How does an antibody grip a surface where hydrophobic side chains on strands sit beside polar and charged loops and a glycine-rich tail? That is the problem posed by our target, the molybdopterin synthase sulfur carrier subunit from Gammaproteobacteria.

Here is its sequence: MVQLQFFASIREALGVGDEQLELPEDVRTVMELRYWLQQRSANWDQALSGTNILTAINHELVQGDANITDGDEIAWFPPVTGG

And here is the starting antibody Fv: VH: QVQLQESGPGLVKPSETLSLTCTVSGGSINGEDYLWGWIRQPPGKGLEWIGSINYLGIRNYNPSLKSRVTISVDTSKNQFSLKMNSMTAADTAVYYCARHDGDDDDDDDDDDDIELQYWGQGTLVTVSS VL: QSALTQPPSVSGAPGQRVAISCTGSSANIGAGESVHWYQQLPRTAPKLLIYGNSKRPSGVPDRFSGSQSGTSASLVITGLQPEDEADYFCQSLEAETYSIVFGTGTKVTVL

Predicted complex (target, then binder):
Amino acid sequence: MVQLQFFASIREALGVGDEQLELPEDVRTVMELRYWLQQRSANWDQALSGTNILTAINHELVQGDANITDGDEIAWFPPVTGG
Amino acid sequence: QVQLQESGPGLVKPSETLSLTCTVSGGSINGEDYLWGWIRQPPGKGLEWIGSINYLGIRNYNPSLKSRVTISVDTSKNQFSLKMNSMTAADTAVYYCARHDGDDDDDDDDDDDIELQYWGQGTLVTVSS
Amino acid sequence: QSALTQPPSVSGAPGQRVAISCTGSSANIGAGESVHWYQQLPRTAPKLLIYGNSKRPSGVPDRFSGSQSGTSASLVITGLQPEDEADYFCQSLEAETYSIVFGTGTKVTVL
């Protein structure tokens, strides 16, 4: 069981800010999870398709791909934008 | 205007933990447009980014320092902080806090994301017995 | 390990032009990440000089200019003045890790 969080323009596009999920058996990394979420619908695909979307696990930015552990909090958000 | 001020001890013993605080005035640390960072500079040498934190509390660290660095934010005090474990003489440096500015919404994706517009004055931290 | 490379020093007489190179890689400048420049006067904090490759913040004289091409960037100072004697650092982003990287620094000496 993991906790998903979506922020800023991603949250706005999806209409949801968080979700609890039991990981599919074939999903073990943040990149695999992002791809799996993108298969839900065209809207999910588009919302998570950006090349510069950032991912965090437990409030720490993922640098590259990373393994997911039961109980993790996983967030997707765009880079900061100028004020 | 936004101002940043570092505070903490100027002397740390080898193997101990450095703890610094950056106090932000003239603006809110909760703004979604900014990252809040720590940078250091050994005397007579170049700049090294230590790490940054955003308004969501999401941290990003220099991979070479990641194992011993923790950055946190206290929104009620408008502050963010640095802890660095296992200090050695090589960690003697001036430590700066700074604000990273984001893109200004020009739709130019190759600029402006993380320039460091505002810097604190810096605080010298010496690691010595 | 992923520092941007700058010459250690450059010099010029007052009124002359100096240029400072900043050499990166396909993982940063070559990936399309912007280059920013900082001036550091003796015993002071760095000050933003150029951002977004070529833009000047308010208050920075137009004799400072920046450009980017390929995996490299350049800062040019024309009409060199004694107060330009300082250290200059470039900065970009390592795209894969979203890590801030600085250049090795260049001391500008005014003769």
């Amino acid at each position: 069981m993991v906790q998903l969080q979506f922020f800023a323009s991603i949250r706005e596009a999806l209409g949801v800010g968080d979700e609890q999920l039991e990981l599919p058996e074939d999903v073990r990394t943040v990149m695999e999870l992002r791809y799996w979420l993108q298969q839900r619908s065209a809207n999910w695909d588009q919302a998570l398709s950006g090349t510069n979307i950032l991912t965090a696990i437990n409030h720490e930015l993922v640098q590259g791909d990373a393994n997911i552990t039961d109980g993790d909090e996983i967030a997707w958000f765009p880079p900061v934008t100028g004020g | 205007q936004v101002q940043l001020q570092e505070s903490g001890p100027g002397l740390v013993k080898p193997s101990e933990t450095l703890s610094l605080t950056c106090t932000v005035s003239g603006g809110s640390i909760n703004g979604e447009d900014y990252l809040w960072g720590w940078i250091r500079q050994p005397p007579g040498k170049g700049l090294e980014w230590i790490g940054s934190i955003n308004y969501l509390g999401i941290r990003n660290y220099n991979p070479s320092l990641k194992s011993r660095v923790t950055i946190s934010v206290d929104t009620s005090k408008n502050q963010f902080s640095l802890k660095m474990n296992s200090m050695t003489a090589a960690d003697t440096a001036v430590y700066y806090c700074a604000r990273h500015d984001g893109d200004d919404d020009d739709d130019d994706d190759d600029d402006d994301d993380i320039e460091l517009q505002y810097w604190g004055q810096g605080t010298l931290v010496t690691v010595s017995s | 390990q992923s520092a941007l490379t700058q010459p250690p020093s450059v010099s010029g007489a007052p009124g002359q032009r100096v240029a400072i190179s900043c050499t990166g890689s396909s993982a940063n400048i070559g990936a399309g990440e912007s280059v920013h420049w900082y001036q550091q006067l003796p015993r002071t904090a760095p000050k933003l000089l150029i951002y977004g490759n070529s833009k000047r913040p308010s208050g920075v004289p137009d004799r400072f200019s920046g450009s980017q091409s390929g995996t490299s960037a350049s800062l040019v100072i024309t009409g060199l003045q004694p107060e330009d004697e300082a250290d200059y650092f470039c900065q970009s982003l390592e795209a894969e890790t979203y890590s801030i990287v600085f250049g090795t620094g260049t001391k500008v000496t005014v003769l």

Numbering runs sequentially along each chain, without an antibody scheme. All the structures and binding outcomes here are computed, and none is measured.

At the start, heavy-chain CDR-H2 lies against the target's Phe7, Ala56 and Phe77 and pairs with its backbone at His59 and Leu61. Light-chain CDR-L3 covers the target's Leu54, Leu61 and Gln63, while CDR-H1 and CDR-H3 meet the tail, Val80 to Gly83.

We begin with heavy-chain Asp112 to Gly, at a CDR-H3 position with no lasting target contact. The mutation is predicted to be tolerated, with the ranking essentially unchanged. Glycine finds no partner either, so this side chain seems dispensable here. The starting design remains the current lead.

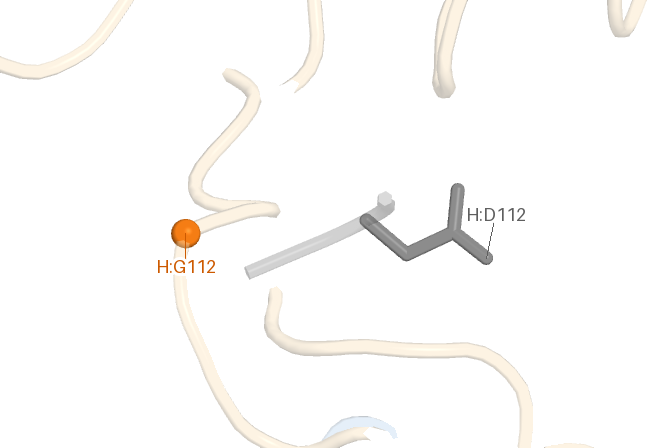
Heavy-chain Asp112 to Gly, with the old binder overlaid on the new pose, the old side chain gray and the new residue orange; target residues, blue elsewhere, are too distant to draw. Throughout, dashed lines are the polar contacts of just the one model drawn; the description keeps to bonds found in a majority of the models.

Next comes heavy-chain Leu56 to Tyr, in CDR-H2, where leucine rests against the target's Phe7. Predicted binding is stronger, and this becomes the current lead. Tyrosine keeps that contact, reaches the target's Gln5 and His59, and hydrogen-bonds to Glu73 and, through its backbone, to His59. Heavy-chain Glu32 also meets the target's Ala8. A larger ring with a polar tip plausibly suits this partly aromatic, partly polar patch.

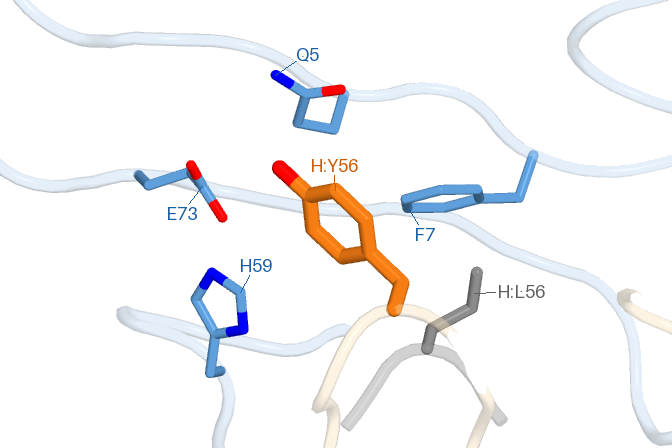
Heavy-chain Leu56 to Tyr, with the target's Gln5, Phe7, His59 and Glu73.

Now take heavy-chain Tyr56 to Phe together with heavy-chain Gly102 to Phe. The tyrosine holds the patch we just saw, and the glycine, in CDR-H3, grazes the target's tail. This mutant ranks far lower. No reliable pose emerges, so we cannot read its contacts. The missing hydroxyl, the added bulk near the tail, or both could be responsible.

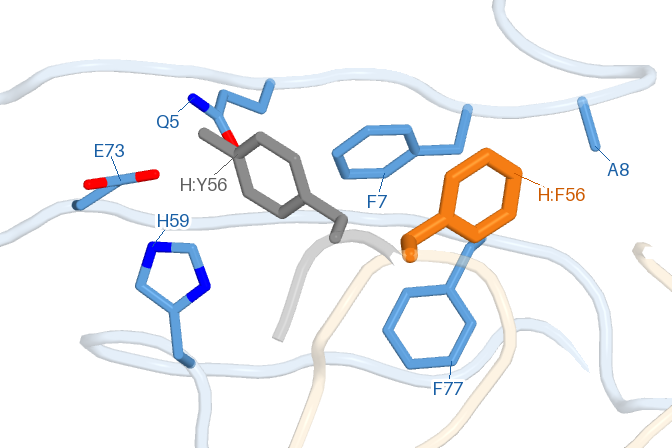
Heavy-chain Tyr56 to Phe, with target residues including Gln5, Phe7, His59 and Glu73.

In CDR-H1, heavy-chain Leu35 to Glu replaces a hydrophobic side chain lying against the target's Val80. The mutation is predicted to be advantageous, and we carry it forward. Glutamate still touches that valine, presumably through its methylene groups. Heavy-chain Asp33 and Tyr61 regain the target's Gly83 and Glu60, respectively, while heavy-chain Glu32 leaves the target's Ala8 and heavy-chain Tyr56 loses its Gln5 contact and backbone bond to His59. These mixed shifts don't clearly explain the gain.

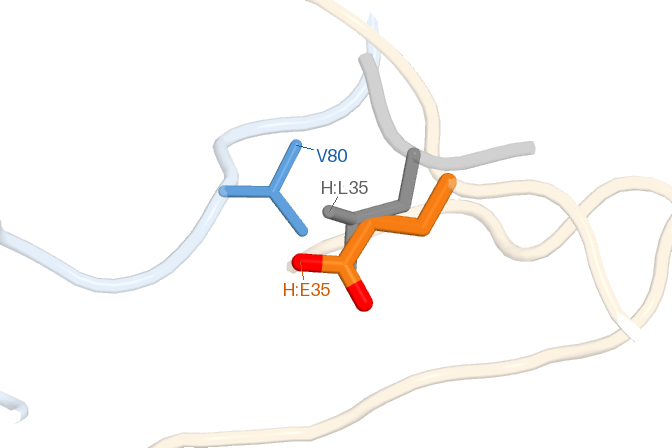
Heavy-chain Leu35 to Glu, beside the target's Val80.

The next mutant combines heavy-chain Tyr56 to Ile with heavy-chain Arg59 to Tyr. In CDR-H2, the old tyrosine touches the target's Phe7, and the arginine pairs backbone to backbone with the target's His59 and Leu61. Predicted binding is weaker. Those interactions survive, and the new tyrosine leans on the target's His59 and Glu60, but heavy-chain Tyr61 loses Glu60. That exchange or the missing ring at position 56 might be the cost.

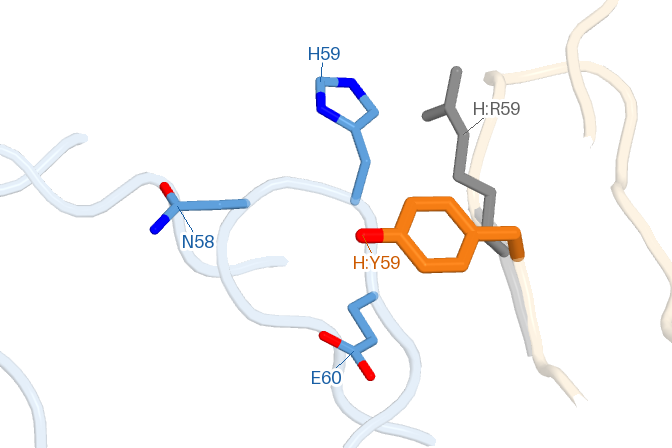
Heavy-chain Arg59 to Tyr, with the target's Asn58, His59 and Glu60.

Over in CDR-L3, light-chain Tyr98 to Phe removes the hydroxyl from a ring covering the target's Leu54, Leu61 and Pro79. This ranks lower than the current lead. Phenylalanine retains only Leu54, although heavy-chain Ile114 picks up the target's Thr81. The hydroxyl may help the ring span this patch, even though the patch is hydrophobic.

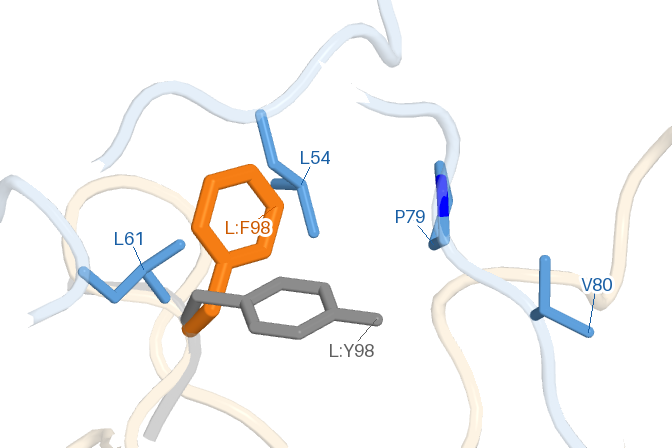
Light-chain Tyr98 to Phe, with the target's Leu54, Leu61, Pro79 and Val80.

What about heavy-chain Gly102 to Lys, where glycine brushes the target's Val80, Thr81 and Gly82? The mutation is predicted to be damaging. The lysine and heavy-chain Asp111 both reach the target's Thr81, but heavy-chain Asp33 loses Gly83 at the target's tip. Perhaps a long side chain nudges the tail out of place.

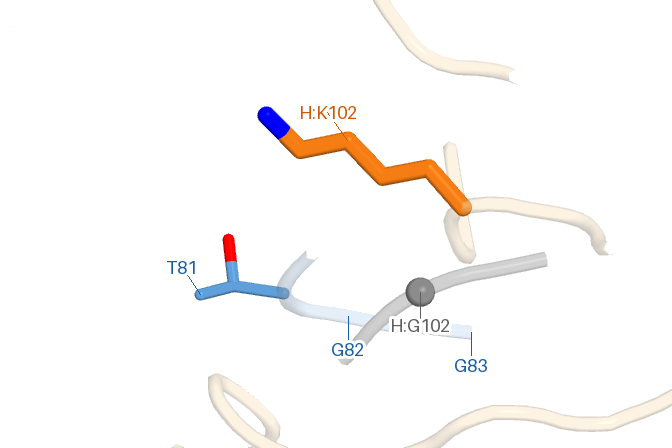
Heavy-chain Gly102 to Lys, with the old binder overlaid on the new pose, near the target's Thr81, Gly82 and Gly83.

Consider heavy-chain Ile58 to Leu, paired with heavy-chain Asp110 to Tyr. The isoleucine, in CDR-H2, nestles among the target's Ala56, His59, Leu61 and Phe77; the aspartate, in CDR-H3, has no consistent partner. Predicted binding is much weaker, and the complex cannot be placed with confidence. Isoleucine's branching may matter in that cluster, but we cannot separate its loss from the new tyrosine.

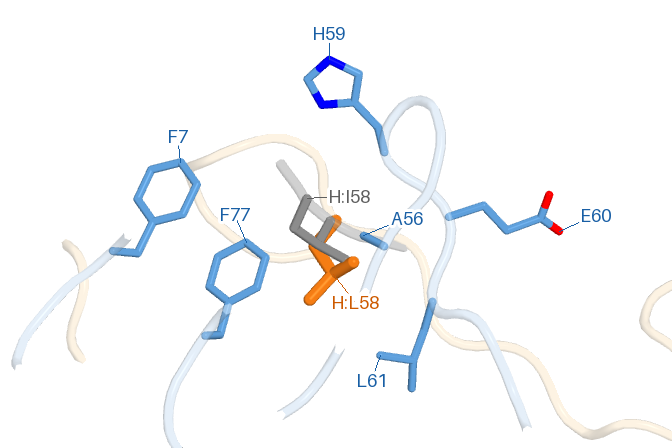
Heavy-chain Ile58 to Leu, with target residues including Ala56, His59, Leu61 and Phe77.

Heavy-chain Arg59 to Thr changes the residue whose backbone pairs with the target's His59 and Leu61. The mutant ranks lower. Yet the pairing persists, threonine adds a hydrogen bond to that histidine's backbone, and heavy-chain Tyr56 bonds to the target's backbone at Ala8. The contacts leave this result unexplained.

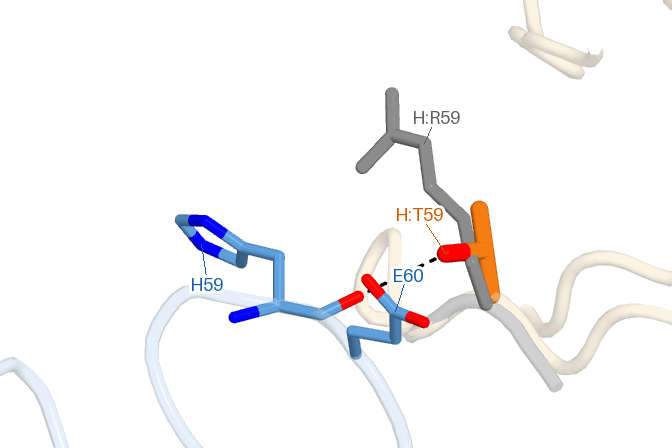
Heavy-chain Arg59 to Thr, with the target's His59 and Glu60.

Now both chains change, with heavy-chain Asp103 to Gly and light-chain Thr97 to Ile. The aspartate, in CDR-H3, shares a backbone hydrogen bond with the target's Gly82. The threonine, in CDR-L3, touches the target's Gln63 and bonds to it through its own backbone. Predicted binding is stronger, and both mutations join the current lead. The contacts stay the same. Less charge in a very acidic loop could help, as could more nonpolar surface against the glutamine, but neither mutation is tested alone.

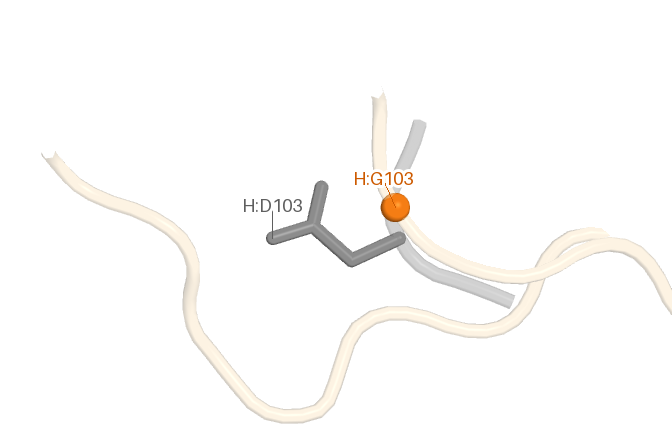
Heavy-chain Asp103 to Gly, with no target residue near enough to draw.

Next we have heavy-chain Gly57 to Tyr and heavy-chain Gly103 to His. The former glycine, in CDR-H2, skims the target's His59, and the latter bonds to the target's Gly82. Together they are predicted to be damaging. Tyrosine adds no firm contact, and histidine loses the backbone bond, while heavy-chain Asp33 and Tyr34 engage the target's Gly82 instead. This rearrangement around the tail may account for the drop.

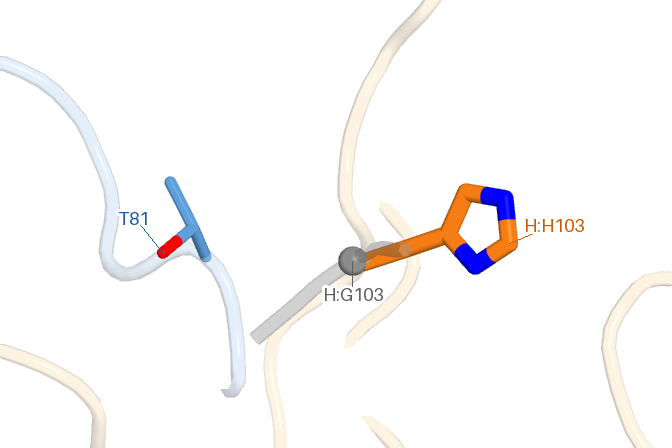
Heavy-chain Gly103 to His, beside the target's Thr81.

Heavy-chain Ile114 to Asn alters a CDR-H3 residue in glancing contact with the target's Val80. Here predicted binding weakens. Asparagine makes no persistent target contact, suggesting that even light hydrophobic cover is useful, or that isoleucine supports its own loop.

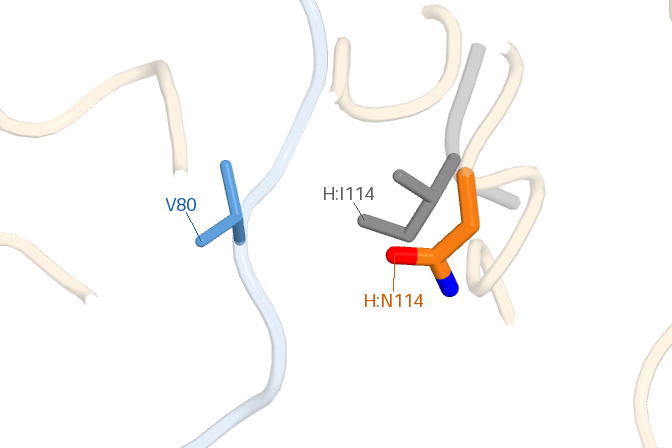
Heavy-chain Ile114 to Asn, near the target's Val80.

Back in CDR-H1, heavy-chain Asp33 to Glu comes with heavy-chain Tyr34 to Glu. Both old residues lie against the target's Gly83. The pair ranks below the current lead. The glutamate at 33 only grazes the target's Val80, and its neighbor has no regular partner, so releasing the tail's tip is a likely cost.

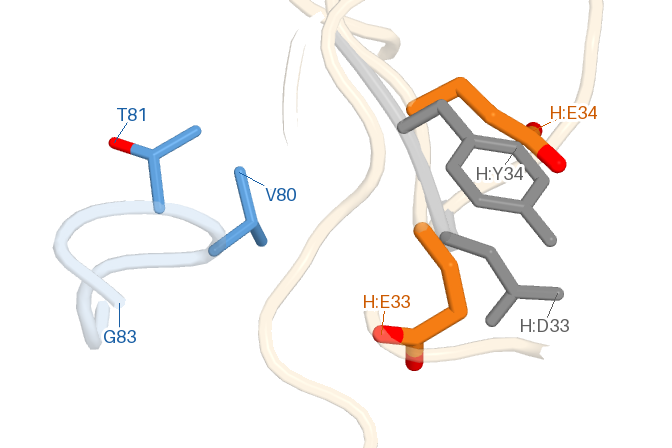
Heavy-chain Asp33 to Glu and Tyr34 to Glu, with the target's Val80, Thr81 and Gly83.

With heavy-chain Tyr61 to Glu, we replace a CDR-H2 ring resting on the target's Glu60. This is predicted to be damaging. The new carboxylate sits near that acid and probably repels it. Despite added contacts, including a backbone bond to the target's Gln63, heavy-chain Gly103 loses its bond to the target's Gly82, and light-chain Tyr98 leaves the target's Pro79.

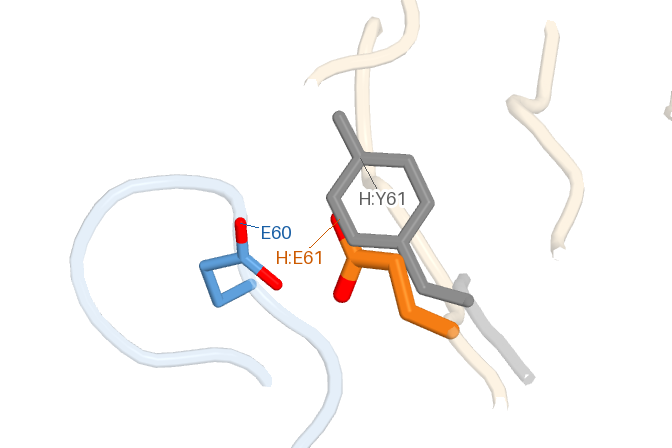
Heavy-chain Tyr61 to Glu, beside the target's Glu60.

Now heavy-chain Gly31 to Asn accompanies heavy-chain Asp112 to Gly. The glycine, in CDR-H1, has no stable target contact, while the aspartate by now hydrogen-bonds to the target's Asn52. This mutant ranks higher and becomes the current lead. The new asparagine finds no steady partner and the new glycine merely brushes the target's Pro79, so contacts offer no explanation. Asp112 to Gly was neutral earlier, but in a different background, so we cannot simply credit the asparagine.

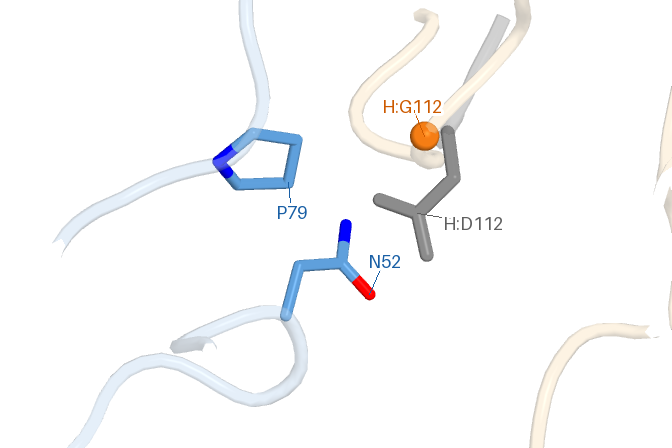
Heavy-chain Asp112 to Gly, with the target's Asn52 and Pro79.

Heavy-chain Glu35 to Met revisits the side chain against the target's Val80. Predicted binding is far weaker. Methionine keeps that contact, but heavy-chain Glu32 now forms a salt bridge with the target's Arg11 while approaching its like-charged Glu12. Heavy-chain Tyr56 regains its backbone bond to the target's His59, and heavy-chain Ile58 loses the target's Glu60. Since glutamate also outranks leucine, it may help set the overall pose.

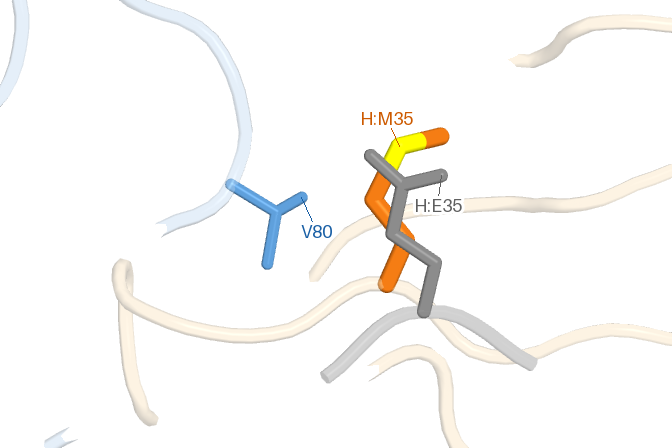
Heavy-chain Glu35 to Met, beside the target's Val80.

Then there is heavy-chain Asn60 to Arg, in CDR-H2, where asparagine touches the target's Leu61. The mutation is predicted to be severely damaging. Arginine touches the same leucine, so the contacts don't reveal why. Its length or charge may fit poorly beside the paired backbones.

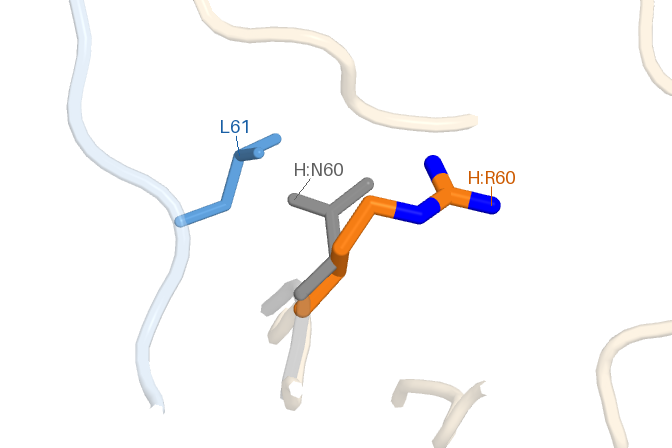
Heavy-chain Asn60 to Arg, beside the target's Leu61.

Heavy-chain Gly102 to Lys returns, with the glycine now bonded backbone to backbone with the target's Gly82. This time it ranks far lower. Lysine lies along the target's Val80, Thr81 and Gly82, but the hydrogen bond is gone. Having that bond to lose may explain the larger penalty.

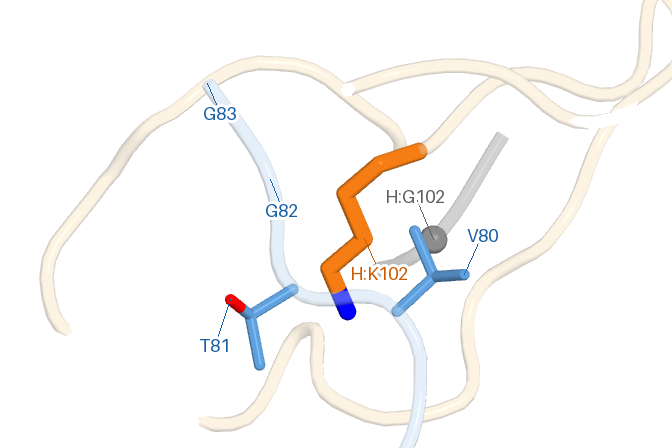
Heavy-chain Gly102 to Lys, with the target's Val80, Thr81, Gly82 and Gly83.

The best design overall therefore carries heavy-chain Gly31 to Asn, Leu35 to Glu, Leu56 to Tyr, Asp103 to Gly and Asp112 to Gly, plus light-chain Thr97 to Ile. It ranks far higher than the start, with moderate confidence in its predicted interface.

Here is its sequence: VH: QVQLQESGPGLVKPSETLSLTCTVSGGSINNEDYEWGWIRQPPGKGLEWIGSINYYGIRNYNPSLKSRVTISVDTSKNQFSLKMNSMTAADTAVYYCARHDGGDDDDDDDDGDIELQYWGQGTLVTVSS VL: QSALTQPPSVSGAPGQRVAISCTGSSANIGAGESVHWYQQLPRTAPKLLIYGNSKRPSGVPDRFSGSQSGTSASLVITGLQPEDEADYFCQSLEAEIYSIVFGTGTKVTVL

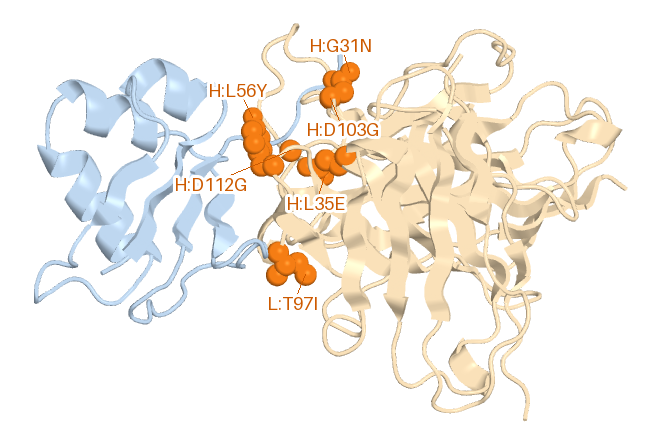
The whole final complex, with the target pale blue, the binder pale orange and side chains that differ from the start as orange spheres.

So what does this target want? The predictions favor a heavy-chain CDR-H2 with Tyr56 on the target's Phe7, Ile58 in the cluster around its Ala56 and Phe77, and Arg59 pairing with its backbone. Alongside these, compact heavy-chain Asn60 meets the target's Leu61, while heavy-chain Tyr61 and framework Lys66 offer the target's Glu60 a ring and a salt bridge.

Light-chain Tyr98 is preferred over phenylalanine across the target's Leu54, Leu61 and Pro79, with light-chain Ile97 accommodated against Gln63. Near the target's Val80, the predictions favor acidic heavy-chain Glu35 and hydrophobic heavy-chain Ile114, while heavy-chain glycines 102 and 103 offer their backbones to the target's Gly82.

On the heavy chain, they disfavor bulk at 102, arginine at 60, an acid at 61, and leucine or methionine at 35. Above all, they favor preserving the backbone hydrogen bonds and the fit around them over simply adding contacts.